# Designing a minibinder against a Flavobacterium YARHG domain-containing protein

Target sequence: MPGIYPEASTRLLTFADVRGLTKWDLKIMRNEIYARYGYVFKTSDMNRYFNNQSWYHAQYENVDGFLNTYEKKNIAFIKKQE

Starting minibinder sequence: SAEEERLEAAEELKDYLLENGFEASLDENEDGEAVVVVKLEDGPLIFRYEDEDKVYSLFDEDGEFLAYIGTPEDAVLALS

Backbone model:
């Protein structure tokens, strides 16, 4: 799986996985989940970041239906840590 | 059973927190599920074991979800 944080798509994250990460790191971790499915980012910072990633290809305006159970829980968890 | 596993995980966490100087006790939530209540200066926090995911969920006294905690050792780190 591409990205810095592929674990966010494959297992449940815990406090140990996010301790010491900056707000930016957490935002990237959360948004990589969407980016791996080809989500079309609407904010300028995420658009710029992911368009510079060779593995990212914008495809869908909504990817919620692709998210697995871990990813849904991880998105909510990461957002609480931000 | 899920309830037996939850009680065992709660007892393990409570014992570890007590060993590490926290004021921890077993209690039951509104659904009759075993939980660990930790009394802190800013109010109590509540741990509930999730048998499917093998982690603790951490909540504030208003029931707001705060974090997933993988082990009793990580609970101590999160509370410190």
């Amino acid at each position: 799986m591409p990205g810095i944080y592929p674990e966010a798509s494959t297992r449940l994250l815990t406090f140990a996985d996010v301790r010491g990460l900056t707000k930016w790191d957490l935002k990237i971790m959360r948004n990589e989940i969407y980016a791996r499915y080809g989500y079309v980012f609407k904010t300028s910072d995420m658009n710029r970041y992911f368009n510079n990633q060779s593995w990212y290809h914008a495809q869908y305006e909504n990817v919620d239906g692709f998210l697995n159970t871990y990813e849904k829980k991880n998105i909510a968890f990461i957002k609480k840590q931000e | 059973s899920a309830e037996e596993e939850r009680l065992e995980a709660a007892e393990e966490l409570k014992d570890y927190l007590l060993e590490n100087g926290f004021e921890a006790s077993l209690d039951e939530n509104e659904d009759g599920e075993a939980v660990v209540v930790v009394k802190l200066e800013d109010g109590p926090l509540i741990f509930r074991y999730e048998d499917e995911d093998k982690v603790y969920s951490l909540f504030d006294e208003d029931g707001e979800f705060l974090a997933y905690i993988g082990t009793p050792e990580d609970a101590v780190l999160a509370l410190s």

Every structure and binding effect described here came from computation, with nothing measured.

## The fifth strand and its neighbors

The first mutant was Y68L + A78I. In the starting design, which served as the template, binder Tyr68 lay on the fifth strand against target Leu12, Thr14, Lys73 and Phe77, and formed a backbone hydrogen bond with target Phe15. Ala78, on the binder's second helix, also touched Phe15. Computed binding went down sharply, and the mutant could not be placed reliably on the target. Leucine may have covered too little of the ring's footprint, or isoleucine may have crowded Phe15.

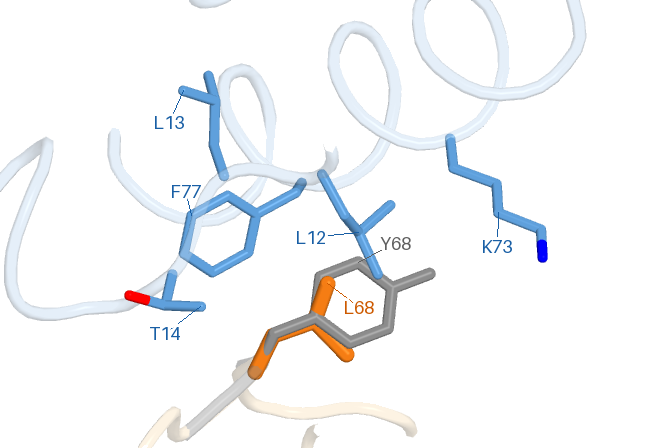
Y68L near target Leu12, Thr14, Lys73 and Phe77, with the old side chain gray, the new one orange and target residues blue. The close-ups each come from a single predicted structure, whose polar contacts are dashed; a bond that most other predictions lack is treated as absent in the text.

F65Y + Y68L + L77M paired the same leucine with replacements at binder Phe65, a loop residue resting on target Phe77, and binder Leu77, which grazed target Phe15 and Arg19. The predicted effect was strongly negative, with no dependable binding mode. Sharing Y68L with the first mutant made the lost ring a suspect, though an unproven one.

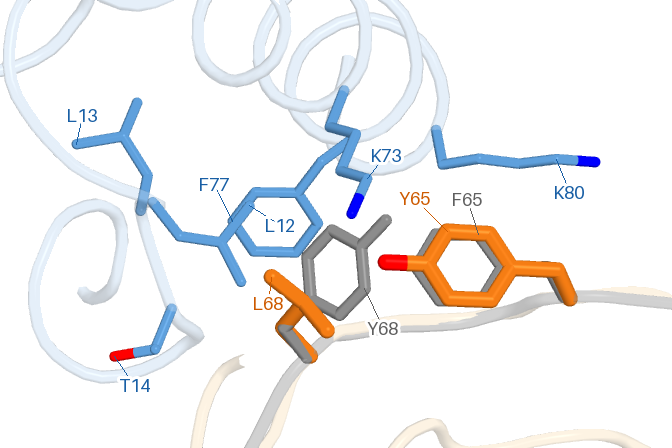
Y68L and F65Y overlaid on the template's pose, near target Leu12, Lys73, Phe77 and Lys80.

Y68R + I69V + D74N exchanged the tyrosine for arginine, shortened binder Ile69 against target Phe15, and neutralized binder Asp74, which brushed Phe15 and Ala16. This mutant was predicted to bind far worse, and its position was uncertain. Arginine would have brought a positive charge close to target Lys73, a plausible source of repulsion.

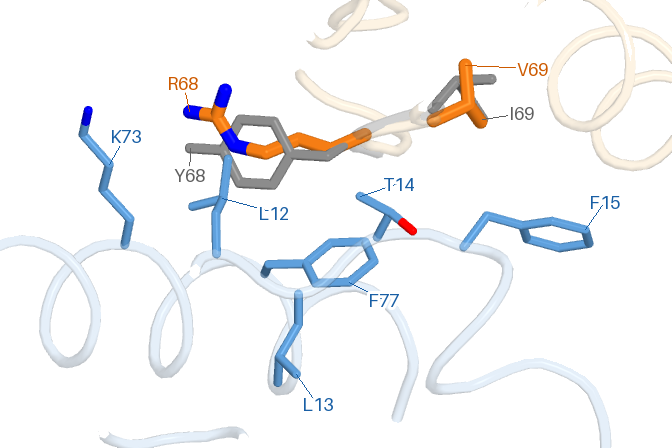
Y68R and I69V overlaid on the template's pose, near target Leu12, Phe15, Lys73 and Phe77.

F65Q + A67E made polar replacements at binder Phe65 and Ala67, both in contact with target Phe77. The pair was predicted to destabilize the complex greatly, leaving no trustworthy arrangement. Amides and carboxylates are costly to remove from water, so they probably made a poor cover for the target's ring.

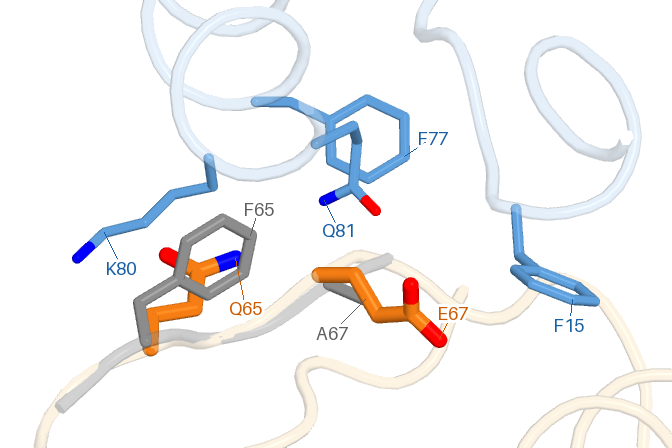
A67E and F65Q overlaid on the template's pose, near target Phe15, Phe77, Lys80 and Gln81.

L66V + Y68K + I69E altered binder Leu66, whose backbone hydrogen-bonded to target Gln81, along with the Tyr68 ring and Ile69 beside target Phe15. Computed binding fell steeply, and no clear complex emerged. The likeliest problem was the arrival of charges on a largely nonpolar surface.

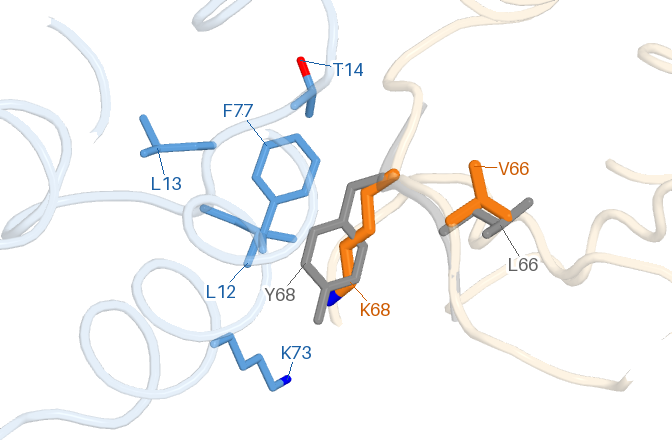
Y68K and L66V overlaid on the template's pose, near target Leu12, Thr14, Lys73 and Phe77.

Y68N + L77M put a small amide in place of the broadly contacting tyrosine and changed binder Leu77, at the fringe of target Phe15. The mutant was predicted to bind much more weakly, without a settled orientation. Asparagine was probably too short and polar to reach across from target Leu12 to Phe77.

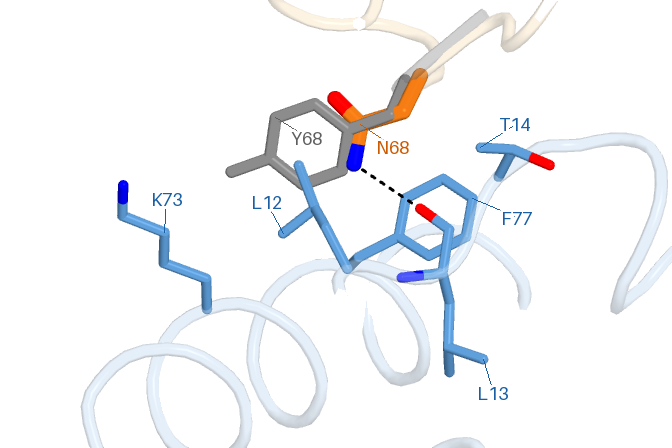
Y68N near target Leu12, Thr14, Lys73 and Phe77.

L66F + Y68H + A78S enlarged the binder residue bonded to target Gln81, gave position 68 a smaller ring, and added a hydroxyl to Ala78 beside target Phe15. The predicted effect was again strongly negative, and the docking was unreliable. Histidine is more polar than tyrosine, so aromatic character alone may not have sufficed, although either accompanying replacement could have contributed.

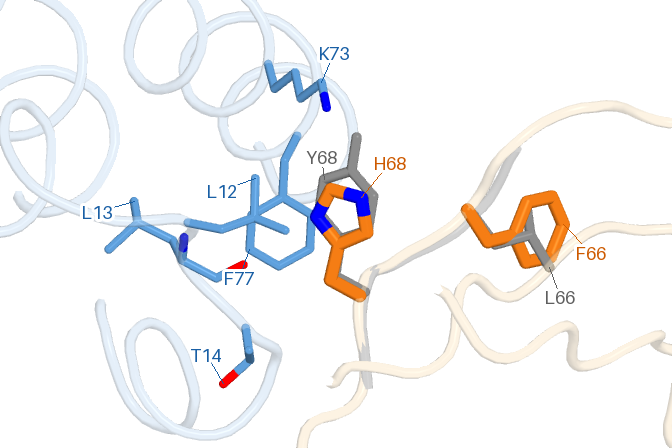
Y68H and L66F near target Leu12, Thr14, Lys73 and Phe77.

A67L + I69A added bulk where binder Ala67 met target Phe77 and removed it where Ile69 met target Phe15. Computed binding dropped a long way, with no credible placement. Both side chains were nonpolar, which suggested a problem of shape: crowding at one position, a gap at the other, or both.

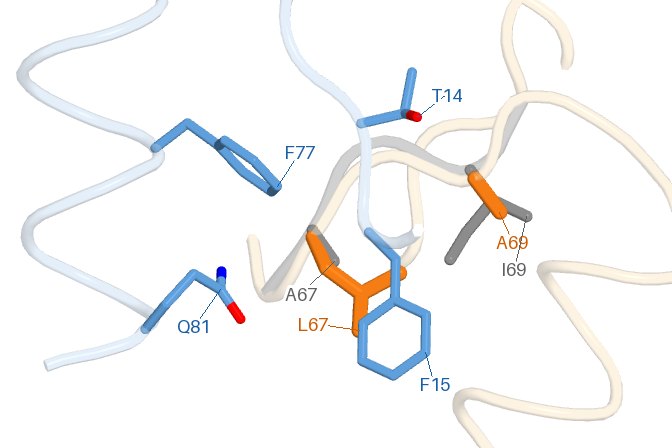
A67L and I69A near target Thr14, Phe15, Phe77 and Gln81.

## Around the target's Gln81 and Phe15

F65L + L66E + D74L removed the binder ring touching target Phe77, put an acid at the position bonded to Gln81, and made Asp74 nonpolar at the edge of target Phe15. This combination was predicted to bind far worse, and its geometry remained unresolved. Losing contact between the aromatic rings was one possible cause among the replacements.

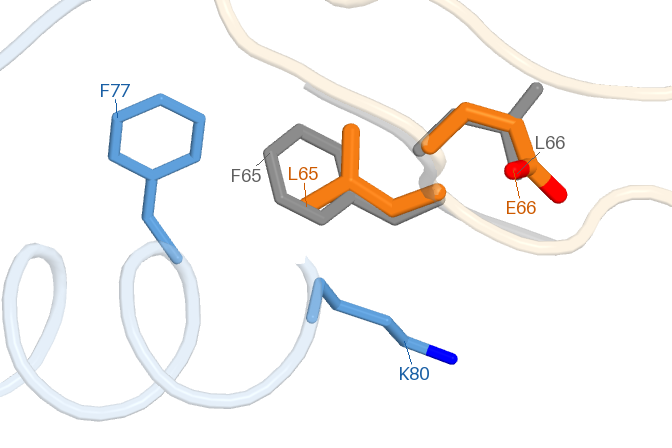
L66E and F65L overlaid on the template's pose, near target Phe77 and Lys80.

S25A + L66Q combined a replacement at binder Ser25, on the first strand and without lasting target contact, with another at Leu66, the backbone partner of target Gln81. The mutant was predicted to bind better and became the template. Gln66 kept the hydrogen bond, which did not require a particular side chain, and Ala25 stayed clear of the target. These contacts did not explain the gain.

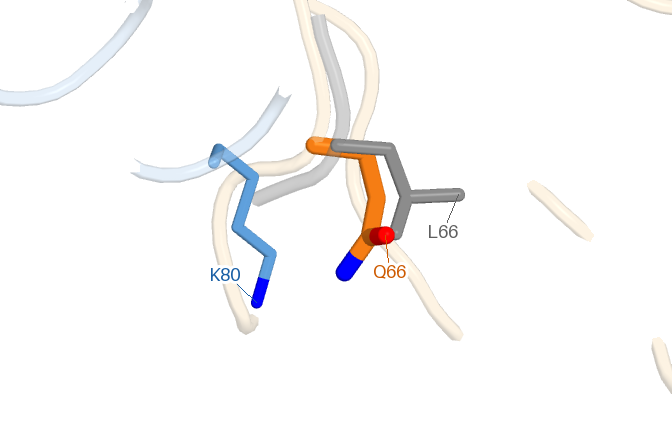
L66Q beside target Lys80.

L40M + A78V changed binder Leu40, a loop residue away from the interface, and Ala78, which touched target Phe15. Computed binding went up, and both replacements joined the template. Val78 still lay against Phe15, binder Ile69 largely withdrew from that ring, and Met40 made no stable target contact. Valine may have filled the space better than alanine, though Met40 could have helped through the fold. The earlier, larger Ile78 had come with Y68L and so offered no clean comparison.

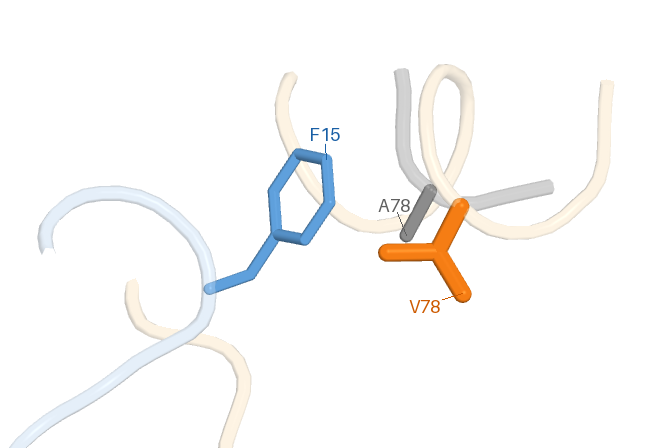
A78V beside target Phe15.

V55T + A67Y introduced a hydroxyl at binder Val55, which by then touched target Leu12 and Thr14, and a large ring at Ala67, against target Phe77. The pair was predicted to destabilize the complex severely, and no reliable structure of it was obtained. Like glutamate and leucine before it, tyrosine may have been too large for position 67.

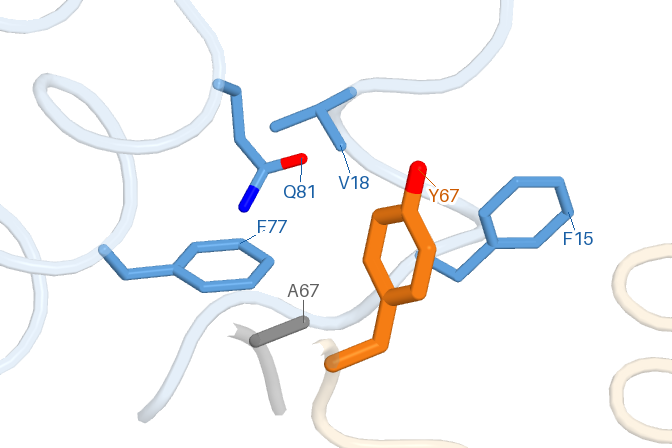
A67Y near target Phe15, Val18, Phe77 and Gln81.

## The outer scaffold and the central ring

A24V + G63D involved binder Ala24 on the first strand and Gly63 in a loop, neither in sustained contact with the target. Computed binding was essentially unchanged, so the template stayed as it was. The new side chains also remained off the interface, which probably accounted for the neutral result.

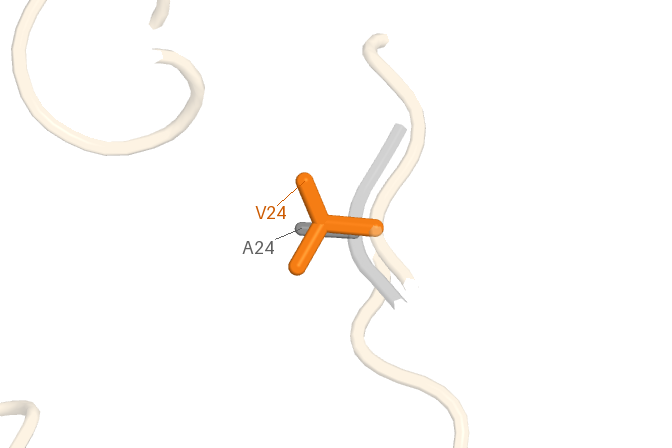
A24V, with no target residue close enough to be drawn.

E5R + A24V + Y68F changed binder Glu5 and Ala24, both away from the target, and removed the hydroxyl from Tyr68, which spanned target Leu12, Thr14, Lys73 and Phe77. This mutant was predicted to bind more tightly and became the template. Phe68 kept those contacts and the backbone hydrogen bond to target Phe15, while binder Val55 lost touch with Thr14. Arg5 and Val24 made no lasting target contacts.

Unlike the earlier replacements at position 68, phenylalanine preserved the six-membered ring, and it may have been easier to bury than tyrosine. A24V had already appeared in a neutral mutant, but the contributions of E5R and Y68F could not be separated.

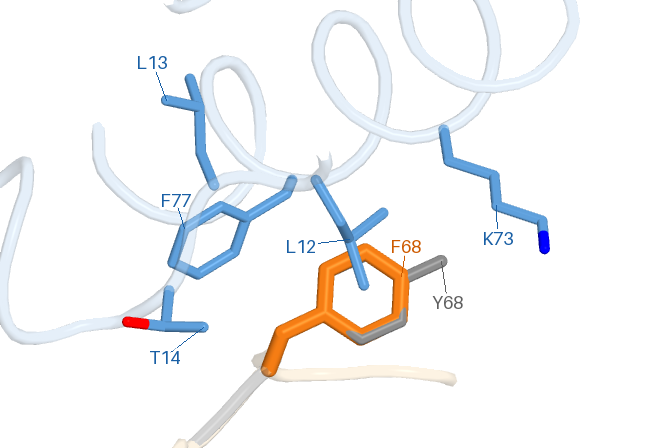
Y68F near target Leu12, Thr14, Lys73 and Phe77.

## The salt bridges and the rim of the interface

E64F + V78G removed binder Glu64, which formed a salt bridge with target Lys80, and the Val78 side chain resting on target Phe15. The predicted effect was heavily negative, and the binder's placement became uncertain. Phenylalanine could not pair with the lysine's charge, while glycine probably uncovered Phe15 and may have loosened the helix.

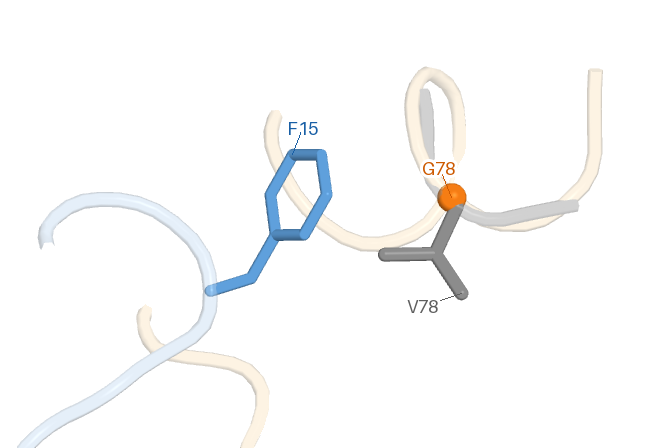
V78G overlaid on the template's pose, beside target Phe15.

A67E + I69Q placed polar groups at binder Ala67, against target Phe77, and Ile69, now only skimming target Thr14 and Phe15. Computed binding went far down, with no convincing complex. A67E had now appeared in two such mutants with different partners, strengthening the inference that a larger, charged residue fitted poorly there.

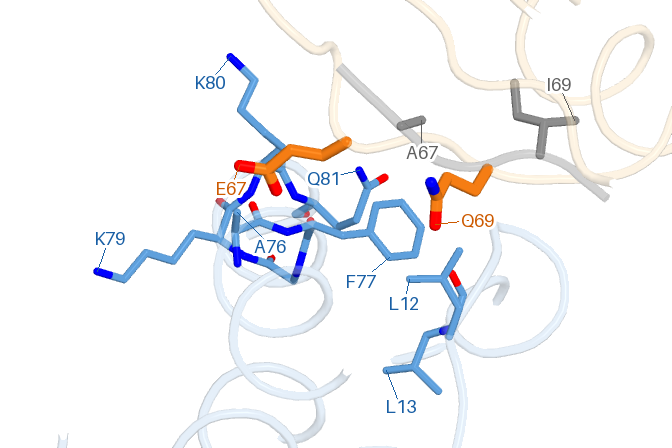
A67E and I69Q overlaid on the template's pose, near target Leu12, Phe77, Lys80 and Gln81.

D53E + D74V lengthened binder Asp53, which touched target Leu12 and formed a salt bridge with Lys73, and replaced Asp74, by then lying against target Phe15. The mutant was predicted to bind much worse and had no well-defined position. Glutamate kept the charge but may have misplaced it. Alternatively, the helix may have depended on Asp74, whose earlier asparagine and leucine replacements had also accompanied large predicted losses.

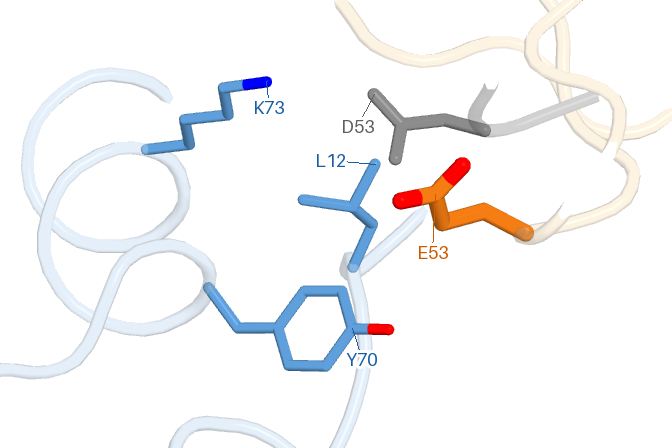
D53E near target Leu12, Tyr70 and Lys73.

F68V + D74F removed the binder ring lying between target Leu12 and Phe77 and added a ring in place of Asp74, next to target Phe15. It was predicted to bind far more weakly, with no dependable orientation. Valine probably left the central patch underfilled, and the ring at position 74 did not make up for it and may itself have interfered.

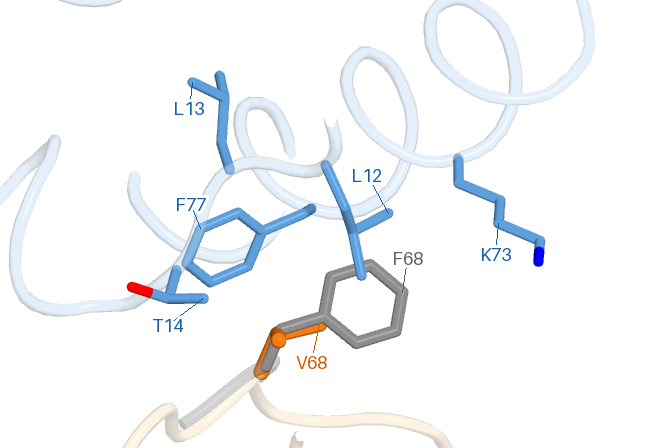
F68V overlaid on the template's pose, near target Leu12, Thr14, Lys73 and Phe77.

## The complex as a whole

The best design was the last template, carrying E5R + A24V + S25A + L40M + L66Q + Y68F + A78V. It was predicted to bind far better than the starting design, and its interface was modelled with confidence.

Final sequence: SAEERRLEAAEELKDYLLENGFEVALDENEDGEAVVVVKMEDGPLIFRYEDEDKVYSLFDEDGEFQAFIGTPEDAVLVLS

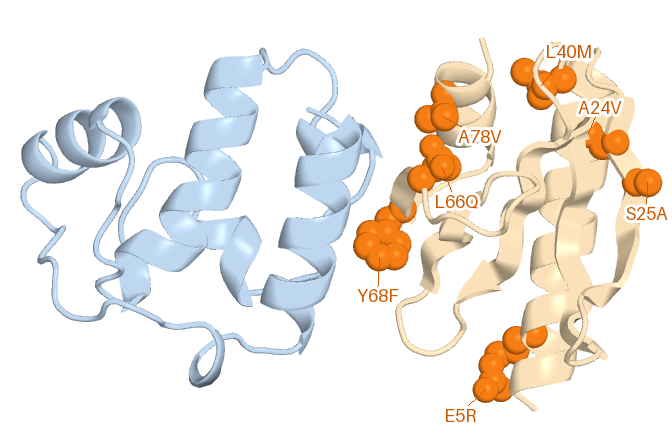
The final complex, with the target pale blue, the binder pale orange and side chains that differ from the start as orange spheres.

## What the target wanted from a binder

The predictions favored a binder strand held by backbone hydrogen bonds, from position 68 to target Phe15 and from position 66 to target Gln81. At 68 they favored a six-membered aromatic ring covering target Leu12, Thr14, Lys73 and Phe77, with phenylalanine in the best design. Position 66 accommodated polar glutamine.

Around this center, the favored binder side chains were mostly nonpolar: Phe65 and the small Ala67 against target Phe77, Val55 against Leu12, and Leu77 and Val78, joined by Asp74, against Phe15. Binder Asp53 and Glu64 supplied negative charges for target Lys73 and Lys80.

The predictions argued against aliphatic, charged or small polar residues at 68, anything larger than alanine at 67, and serine or glycine at 78. They also favored leaving Phe65, Ile69, Asp74 and the salt bridges intact. Because every mutant combined replacements, these preferences were inferences, best supported where a pattern recurred, as at positions 67 and 68.